# Fitting a nanobody to a DUF1934 protein

A surface that mixes oily side chains with charged and polar ones poses a chemical problem: a binder must cover the former while replacing any hydrogen bonds to water that it takes from the latter. Here that surface belongs to a DUF1934 domain-containing protein from Bacillaceae, and the binder is a nanobody.

Target sequence: MTVETRTSIPVKIHLKTTIDHGEEAETYELTLFGEYYQKEQAAFLKYEELLQEGSIQTVVKVKEQEALILRSGSIKMRLAFDLENEKAGSYEGEYGTLLLTTKTKSLENRKNDSGRLSGKFILKYDLKMQGSIVGTYEMVLEYKEVSE

Starting nanobody: QVQLVESGGGSVQAGGSLRLSCAASGQTSSLFAMGWFRQAPGKEREGVAALIPHLGGKYYADSVKGRFTVSLDNAKNTVYLQMNSLKPEDTALYYCAATAKIIDDYLDPESYDYWGQGTQVTVSA

Predicted starting complex, target first:
Amino acid sequence: MTVETRTSIPVKIHLKTTIDHGEEAETYELTLFGEYYQKEQAAFLKYEELLQEGSIQTVVKVKEQEALILRSGSIKMRLAFDLENEKAGSYEGEYGTLLLTTKTKSLENRKNDSGRLSGKFILKYDLKMQGSIVGTYEMVLEYKEVSE
Amino acid sequence: QVQLVESGGGSVQAGGSLRLSCAASGQTSSLFAMGWFRQAPGKEREGVAALIPHLGGKYYADSVKGRFTVSLDNAKNTVYLQMNSLKPEDTALYYCAATAKIIDDYLDPESYDYWGQGTQVTVSA
Repeated sequence: MTVETRTSIPVKIHLKTTIDHGEEAETYELTLFGEYYQKEQAAFLKYEELLQEGSIQTVVKVKEQEALILRSGSIKMRLAFDLENEKAGSYEGEYGTLLLTTKTKSLENRKNDSGRLSGKFILKYDLKMQGSIVGTYEMVLEYKEVSE
Repeated sequence: QVQLVESGGGSVQAGGSLRLSCAASGQTSSLFAMGWFRQAPGKEREGVAALIPHLGGKYYADSVKGRFTVSLDNAKNTVYLQMNSLKPEDTALYYCAATAKIIDDYLDPESYDYWGQGTQVTVSA
């Protein structure tokens, strides 16, 4: 008897990011298709944003008290998150590298795989750019296994 | 390699509103910062508002804070400047600008590499 092991699961992703700049806030929403997979003790969500010129691939790695967001393609960006510690990150542009700092305010990860895979990842953090406040972010990522 | 085309300028009475648009084309996905600048007759070009597309930062000149809002529509690759409560001193030629370089003064015209041709805004008393 052959047991088929899935290493990645196609998912529909709804991403909602709210950015609070102090006196005002704005919300971005995206719905797209991507992949979910688990490796060791982390869950991974991978998706691609097609732009008018080029693309950006994103990998979100989630653990119990930490997370990592990697973006690559037309840009290269690394954001690390830890509930206990501020983390260093980077934005690599065409002509240089910008140092980033995250201060994680909350991190929630809820997964349901008793049927079709679904889940919700909520991340709240402050972002600094070389010591200057950019804003307060809330990222809500919902995913659900697509049917064949 | 990036082209910027502004639109939405015009004449309006003081207290009114206008919305400027800047359509970007070319290799736009790697742009680090985009902004709005203005130049009144006899004056130097000055920064009005700027944003960082991939990080979400926004910056405003003190003279426009609370009245102007800069925003980005990634799907249309278009940057907007919503101008409310317009005053005669807002009269100027408004330019859209962009750069792929990492910069630290977002309202400095010398930081930007790509420029549109400008759109006129005239505010009458």

All structures and outcomes are computed from predicted complexes, not measured. Numbering runs sequentially along each chain, without an antibody scheme, and residues are the nanobody's unless assigned to the target. Each mutant is compared with the template, the best design so far.

## CDR1 and CDR2 against the strands

With tyrosine in place of Phe32 in CDR1 and leucine in place of Gly57 in CDR2, the modelled interface improves. Tyr32 rests on target Tyr91 and Leu98, as phenylalanine did. Leu57 packs against target His21 and Val134, which glycine only grazed, and new hydrogen bonds reach target Tyr28, Glu53 and Glu94, although Ile52 and Leu55 lose packing. The added bulk at 57 plausibly helps, but neither substitution is tested alone. Both enter the template.

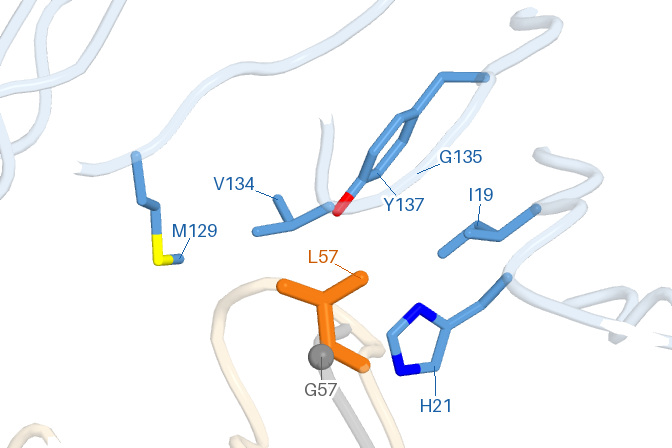
Leucine in place of Gly57, with the old residue gray, the new one orange, and target residues including His21 and Val134 blue. Only one of the repeated predictions is pictured each time, with dashes for its possible hydrogen bonds; only those that persist from model to model count as bonds in the text.

A mutant with aspartate in place of Gly26, valine in place of Leu31, glycine in place of His54 and valine in place of Leu55 comes out far behind in the prediction. The model cannot place it reliably. Removing the His54 ring from target Ile75 and Tyr91 is one possible cause.

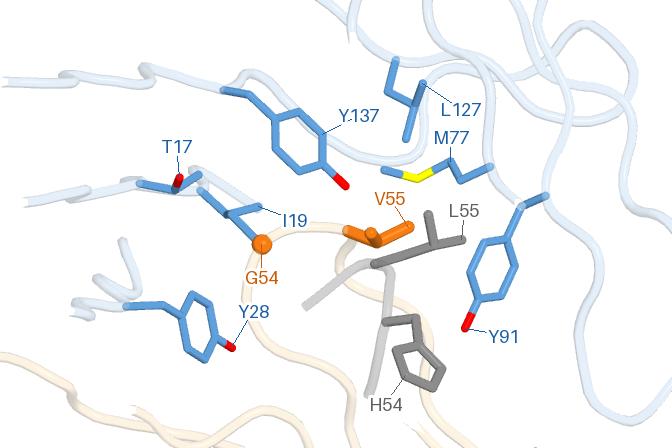
Valine in place of Leu55 and glycine in place of His54, with target Met77, Tyr91 and Tyr137.

Asparagine in place of Tyr59 and histidine in place of Tyr106 leave predicted affinity about the same. The tyrosines only brush target Val134 and Met129, respectively, and their replacements make no lasting contact, so both positions appear peripheral. The template is unchanged.

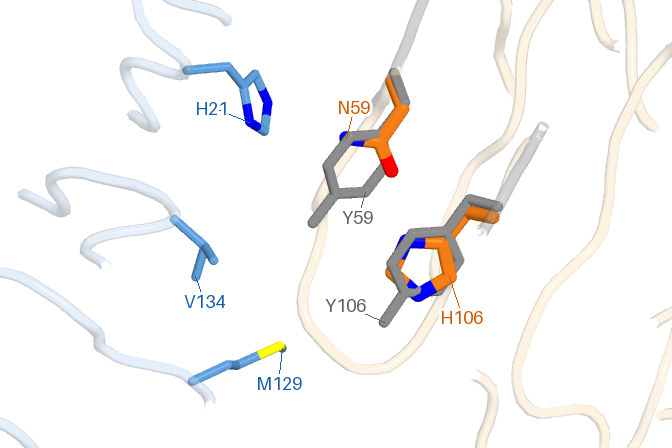
Asparagine in place of Tyr59 and histidine in place of Tyr106, with target His21, Met129 and Val134.

Lysine in place of Tyr32, together with aspartate in place of Gly56, makes the nanobody far less likely to bind, by the model. No dependable pose emerges. Lysine may be costly to bury against target Tyr91 and Leu98, while aspartate could disturb the backbone hydrogen bond from position 56 to target Tyr28.

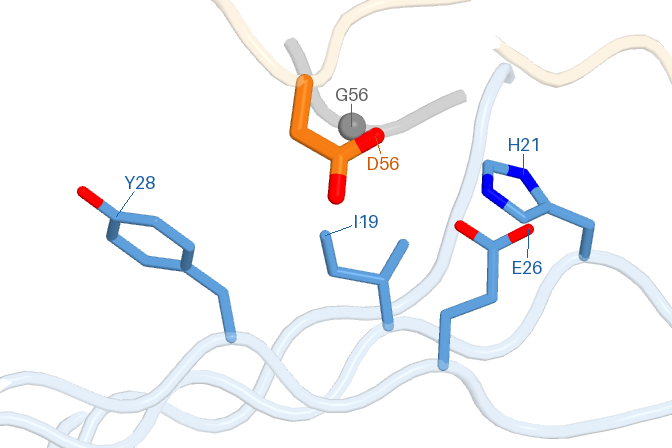
Aspartate in place of Gly56, with target His21, Glu26 and Tyr28.

## The loops around target Tyr91

The next mutant has leucine in place of Ile52, valine in place of Pro53, valine in place of Ile102 and glutamine in place of Asp104, and its modelled interaction gets stronger. In CDR3, Val102 keeps isoleucine's contacts with target Tyr91, Gly96 and Leu98, adds target Thr97, and forms a backbone-to-backbone hydrogen bond with target Tyr95. The shorter side chain may let the backbones approach, though the other three substitutions, which make little or no contact, could contribute indirectly. All four are carried forward.

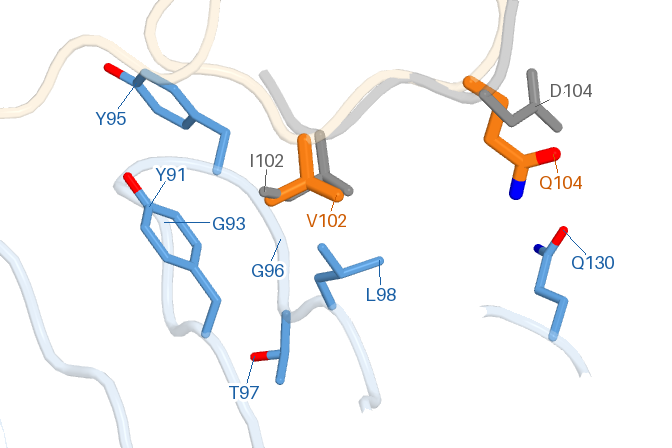
Valine in place of Ile102 and glutamine in place of Asp104, with target Tyr91, Tyr95, Leu98 and Gln130.

Predicted affinity is far lower with histidine in place of Tyr32 and aspartate in place of Leu55. The pose is uncertain, but a carboxylate at 55 would probably shed water among largely nonpolar neighbours with little compensation.

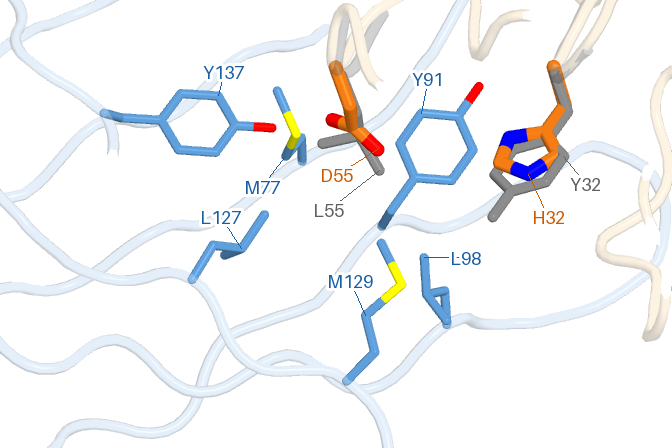
Aspartate in place of Leu55 and histidine in place of Tyr32, laid onto the template's pose, with target Met77, Tyr91 and Leu98.

With leucine in place of Ser29, phenylalanine in place of Tyr32, proline in place of Val53 and glycine in place of Ala100, the modelled interface deteriorates sharply. Ser29 hydrogen-bonds to target Glu53 and Ser74, whereas Leu29 has no hydroxyl and finds no stable partner. Position 32 also loses its packing. Since Phe32 and Pro53 are accommodated in the starting design, suspicion falls more on positions 29 and 100, even though Gly100 gains a backbone bond to target Glu94.

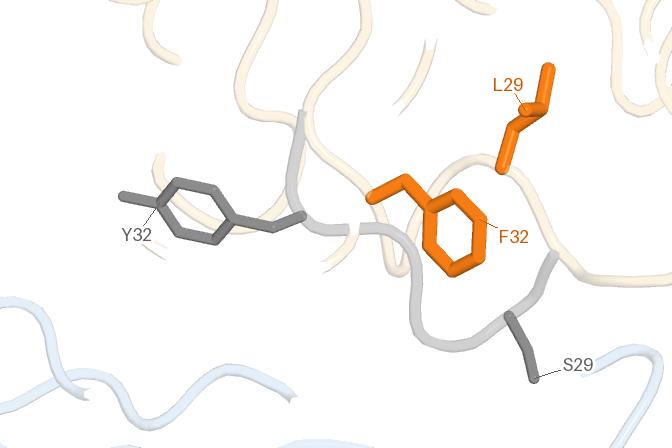
Leucine in place of Ser29 and phenylalanine in place of Tyr32, with the template laid onto the new pose and no target residue near enough to draw.

Proline in place of Ser29 and arginine in place of Leu31 make the modelled interaction weaker. Arg31 gains a salt bridge to target Glu53, but proline, with neither a hydroxyl nor a backbone NH, loses serine's hydrogen bonds. The new charge pair apparently cannot repay the losses.

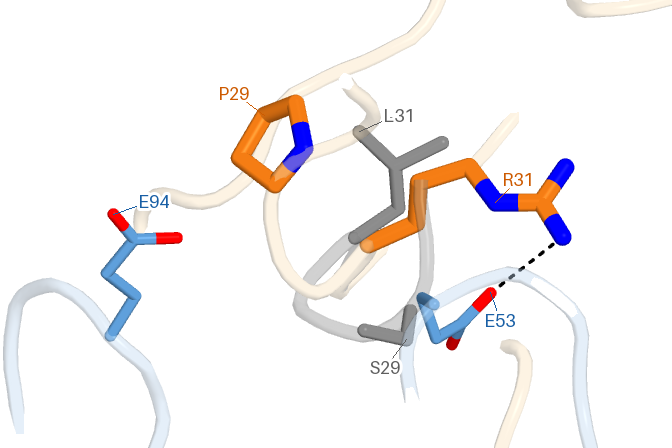
Proline in place of Ser29 and arginine in place of Leu31, with target Glu53 and Glu94 and the template laid onto the new pose.

A mutant carrying tyrosine in place of His54, threonine in place of Leu55, alanine in place of Gly56 and phenylalanine in place of Tyr106 falls far behind in the prediction. No trustworthy complex is available to explain this. Changing three consecutive CDR2 residues may upset the loop's backbone bonds to target Tyr137 and Tyr28.

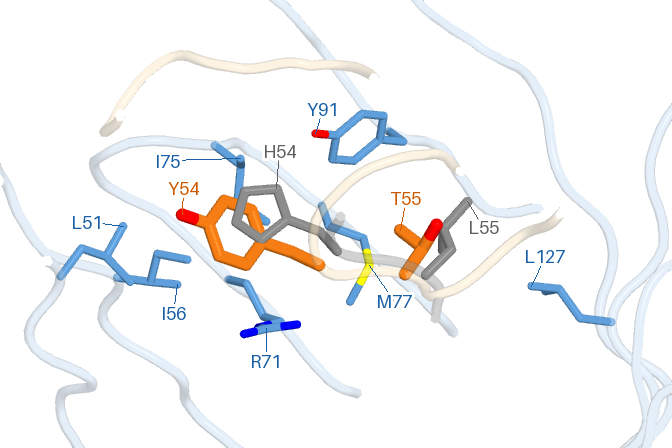
Tyrosine in place of His54 and threonine in place of Leu55, with target Ile75, Met77 and Tyr91.

Glycine in place of both Leu57 and Ala100 makes binding much less likely, by the model. The side chains that meet target His21, Val134, Tyr137 and Glu94 are gone, and the pose becomes unreliable. The starting design docks with Gly57, so the damage may depend on the combination or the surrounding sequence.

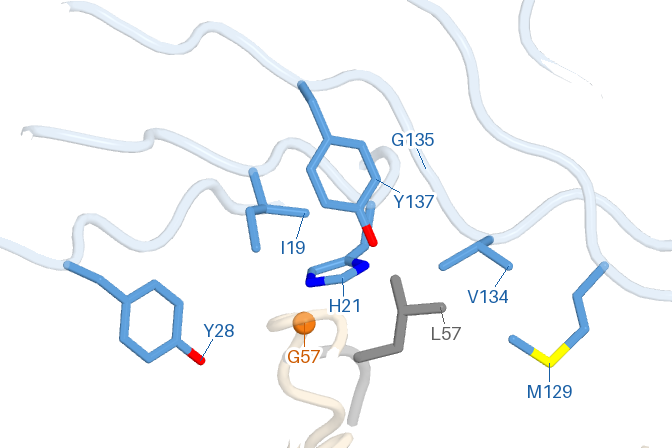
Glycine in place of Leu57, with target His21, Val134 and Tyr137.

With isoleucine in place of Leu31 and histidine in place of Val102, the prediction is about level. Position 31 still only skims target Tyr91. His102 keeps most of valine's packing and trades the hydrogen bond to target Tyr95 for one to the backbone of target Leu98. Ser29 loses bonds while Leu55 and Ala100 gain packing, so the changes may cancel. Neither substitution is kept.

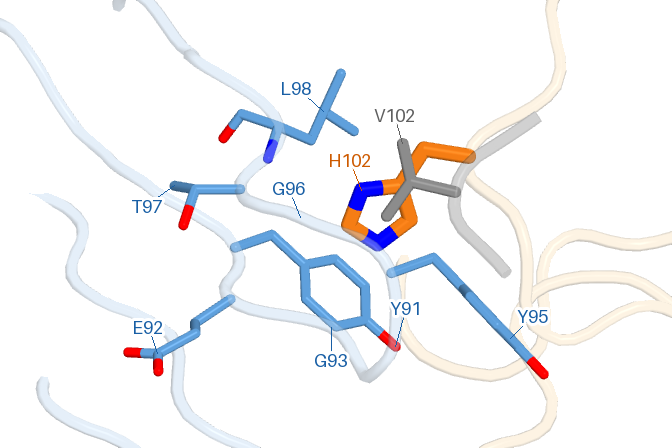
Histidine in place of Val102, with target Tyr91, Thr97 and Leu98.

Aspartate in place of Ser30, arginine in place of both Leu31 and Leu52, and glycine in place of Leu57 give much lower predicted affinity. The model settles on no credible arrangement. Asp30 might repel target Glu94, serine's former hydrogen-bond partner, and the Leu57 packing is again removed.

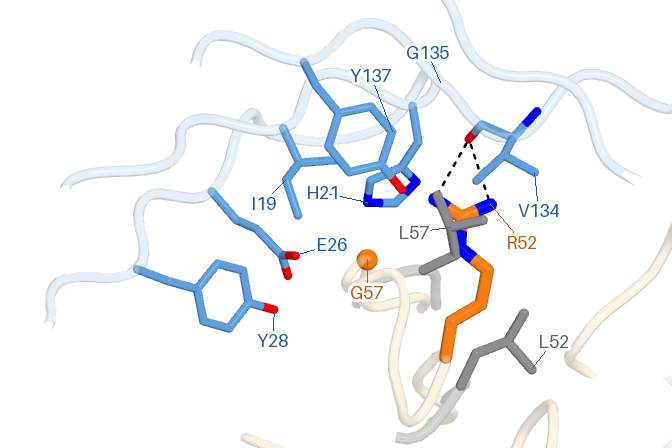
Glycine in place of Leu57 and arginine in place of Leu52, with target His21, Glu26 and Val134.

The modelled interface deteriorates with serine in place of Thr28, arginine in place of Ser30, phenylalanine in place of Leu31 and tryptophan in place of Tyr32. Trp32 still covers target Tyr91 and Leu98, but positions 28 to 30 lose hydrogen bonds to target Glu53 and Glu94. The extra bulk may shift CDR1 away from its polar partners.

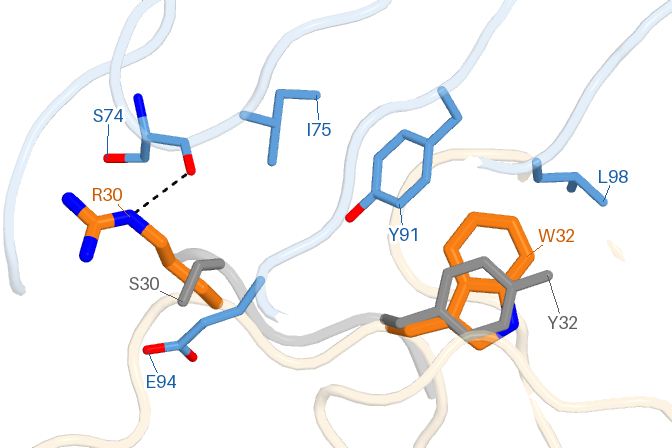
Arginine in place of Ser30 and tryptophan in place of Tyr32, with target Ser74, Tyr91, Glu94 and Leu98.

## The strand face and the target's Ser74 loop

With glutamate in place of Gly26 and phenylalanine in place of Leu55, the mutant comes out ahead in the prediction. Phe55 preserves the backbone bond to target Tyr137 and nestles among target Met77, Tyr91, Leu98, Leu100, Leu127 and Met129. Glu26 makes no persistent contact, so the ring's fuller occupation of this hydrophobic pocket is the likelier explanation, though it is not isolated. CDR1 also adjusts, with Gln27 bonding to the backbone of target Glu53 and Ser29 meeting target Ile56. This mutant becomes the template.

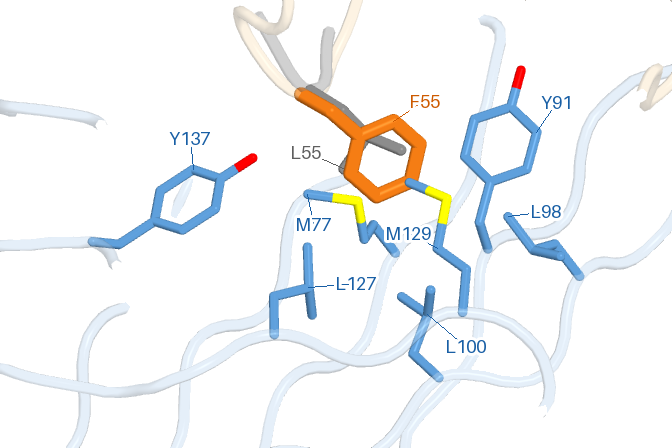
Phenylalanine in place of Leu55, with target Met77, Tyr91, Leu98, Leu100, Leu127, Met129 and Tyr137.

Leucine in place of Ser29 and valine in place of Tyr32 greatly weaken the modelled interaction. Leu29 touches target Leu51 but forfeits the hydrogen bonds to target Ser74, and Val32 reaches target Tyr91 without Leu98. Nonpolar character alone seems insufficient at these positions.

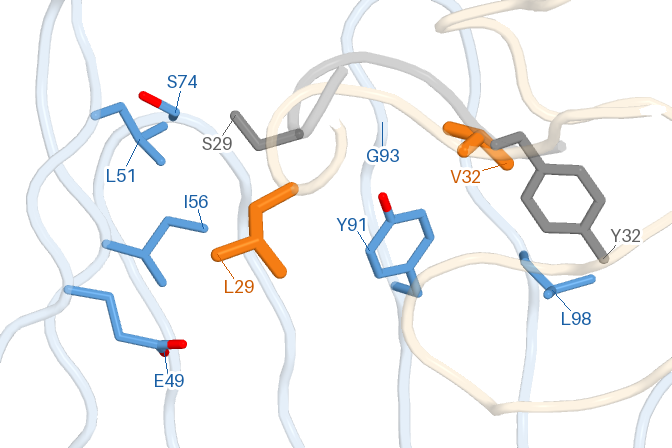
Leucine in place of Ser29 and valine in place of Tyr32, with target Leu51, Ser74, Tyr91 and Leu98.

Predicted affinity is lower with valine in place of Phe55, isoleucine in place of Leu57, valine in place of Lys58 and glycine in place of Ala100. Val55 reaches less of the pocket, Ile57 moves to target Met129, and Val58 cannot keep lysine's salt bridge to target Glu26. Because the whole pose changes, individual effects are hard to separate.

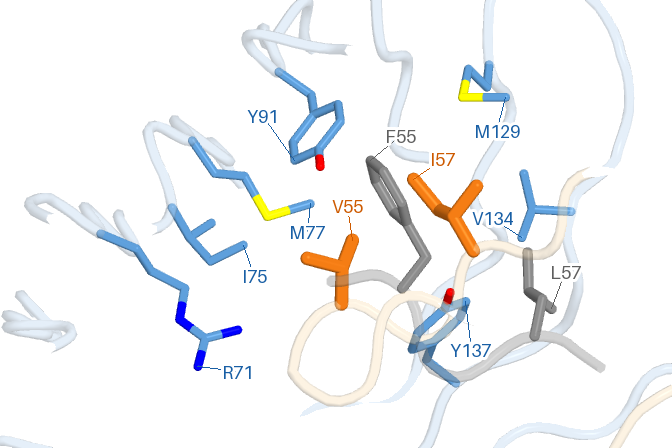
Valine in place of Phe55 and isoleucine in place of Leu57, with target Ile75, Met77, Tyr91 and Met129.

A mutant with leucine in place of Gln27, tyrosine in place of Ser29, isoleucine in place of Leu31 and methionine in place of Tyr32 is far less likely to bind, by the model. Leu27 loses the bond to target Glu53, and Met32 misses target Leu98. Tyr29 lies against target Ser74 without bonding to it, suggesting that a hydroxyl here also needs serine's short reach.

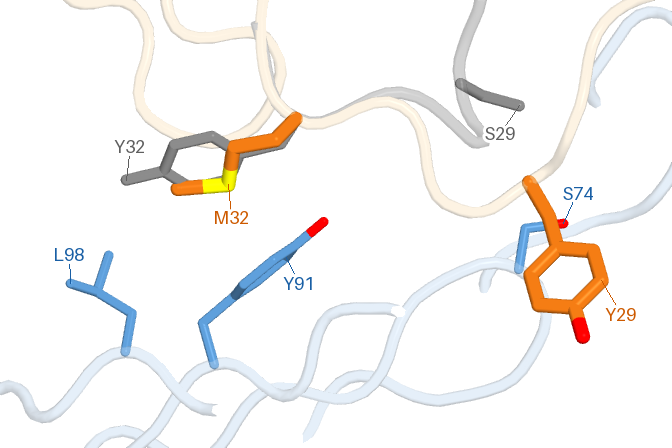
Tyrosine in place of Ser29 and methionine in place of Tyr32, with target Ser74, Tyr91 and Leu98 and the template laid onto the new pose.

With glycine in place of Ser29, proline in place of both His54 and Gly56, and arginine in place of Gln104, the modelled interaction gets much weaker. No convincing pose remains. The prolines may distort CDR2 where it meets target Ile75, Tyr91 and Tyr28, while the other substitutions replace side chains bonded to target Ser74 and Gln130.

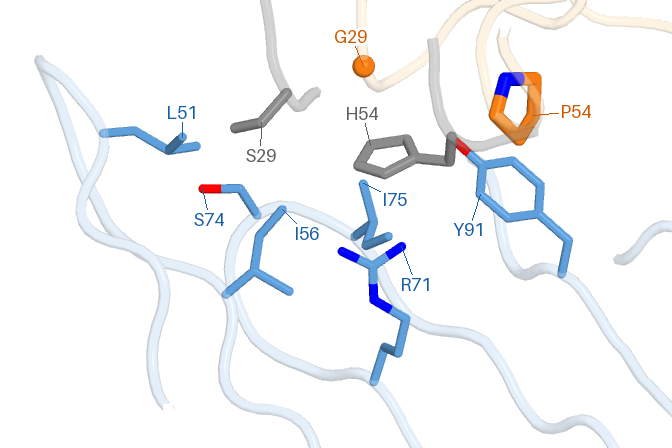
Proline in place of His54 and glycine in place of Ser29, with target Ile56, Ser74, Ile75 and Tyr91.

## The whole interface

The best design, far ahead of the start in the prediction, carries Glu26, Tyr32, Leu52, Val53, Phe55, Leu57, Val102 and Gln104.

Final nanobody: QVQLVESGGGSVQAGGSLRLSCAASEQTSSLYAMGWFRQAPGKEREGVAALLVHFGLKYYADSVKGRFTVSLDNAKNTVYLQMNSLKPEDTALYYCAATAKVIQDYLDPESYDYWGQGTQVTVSA

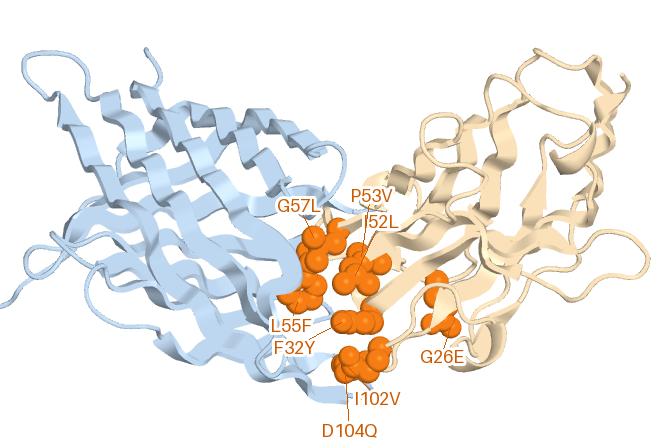
The final complex, with the target pale blue, the nanobody pale orange and side chains that differ from the start as orange spheres.

The predictions favor a hydrophobic centre: phenylalanine at 55 in the pocket around target Met77 and Leu127, leucine at 57 against target His21 and Val134, and an aromatic ring such as tyrosine at 32 across target Tyr91 and Leu98. Valine suits 102, although a mutant with histidine there fares similarly.

Around that centre, they favor keeping small hydrogen-bonding serines at 29 and 30 beside target Ser74, His54 against target Ile75, glycine at 56, and lysine at 58 opposite target Glu26. They disfavor mutants with bulk or proline at 29, nonaromatic residues at 32, small or charged residues at 55, or glycine at 57 or 100. Because every mutant combines substitutions, these preferences for single positions remain inferences.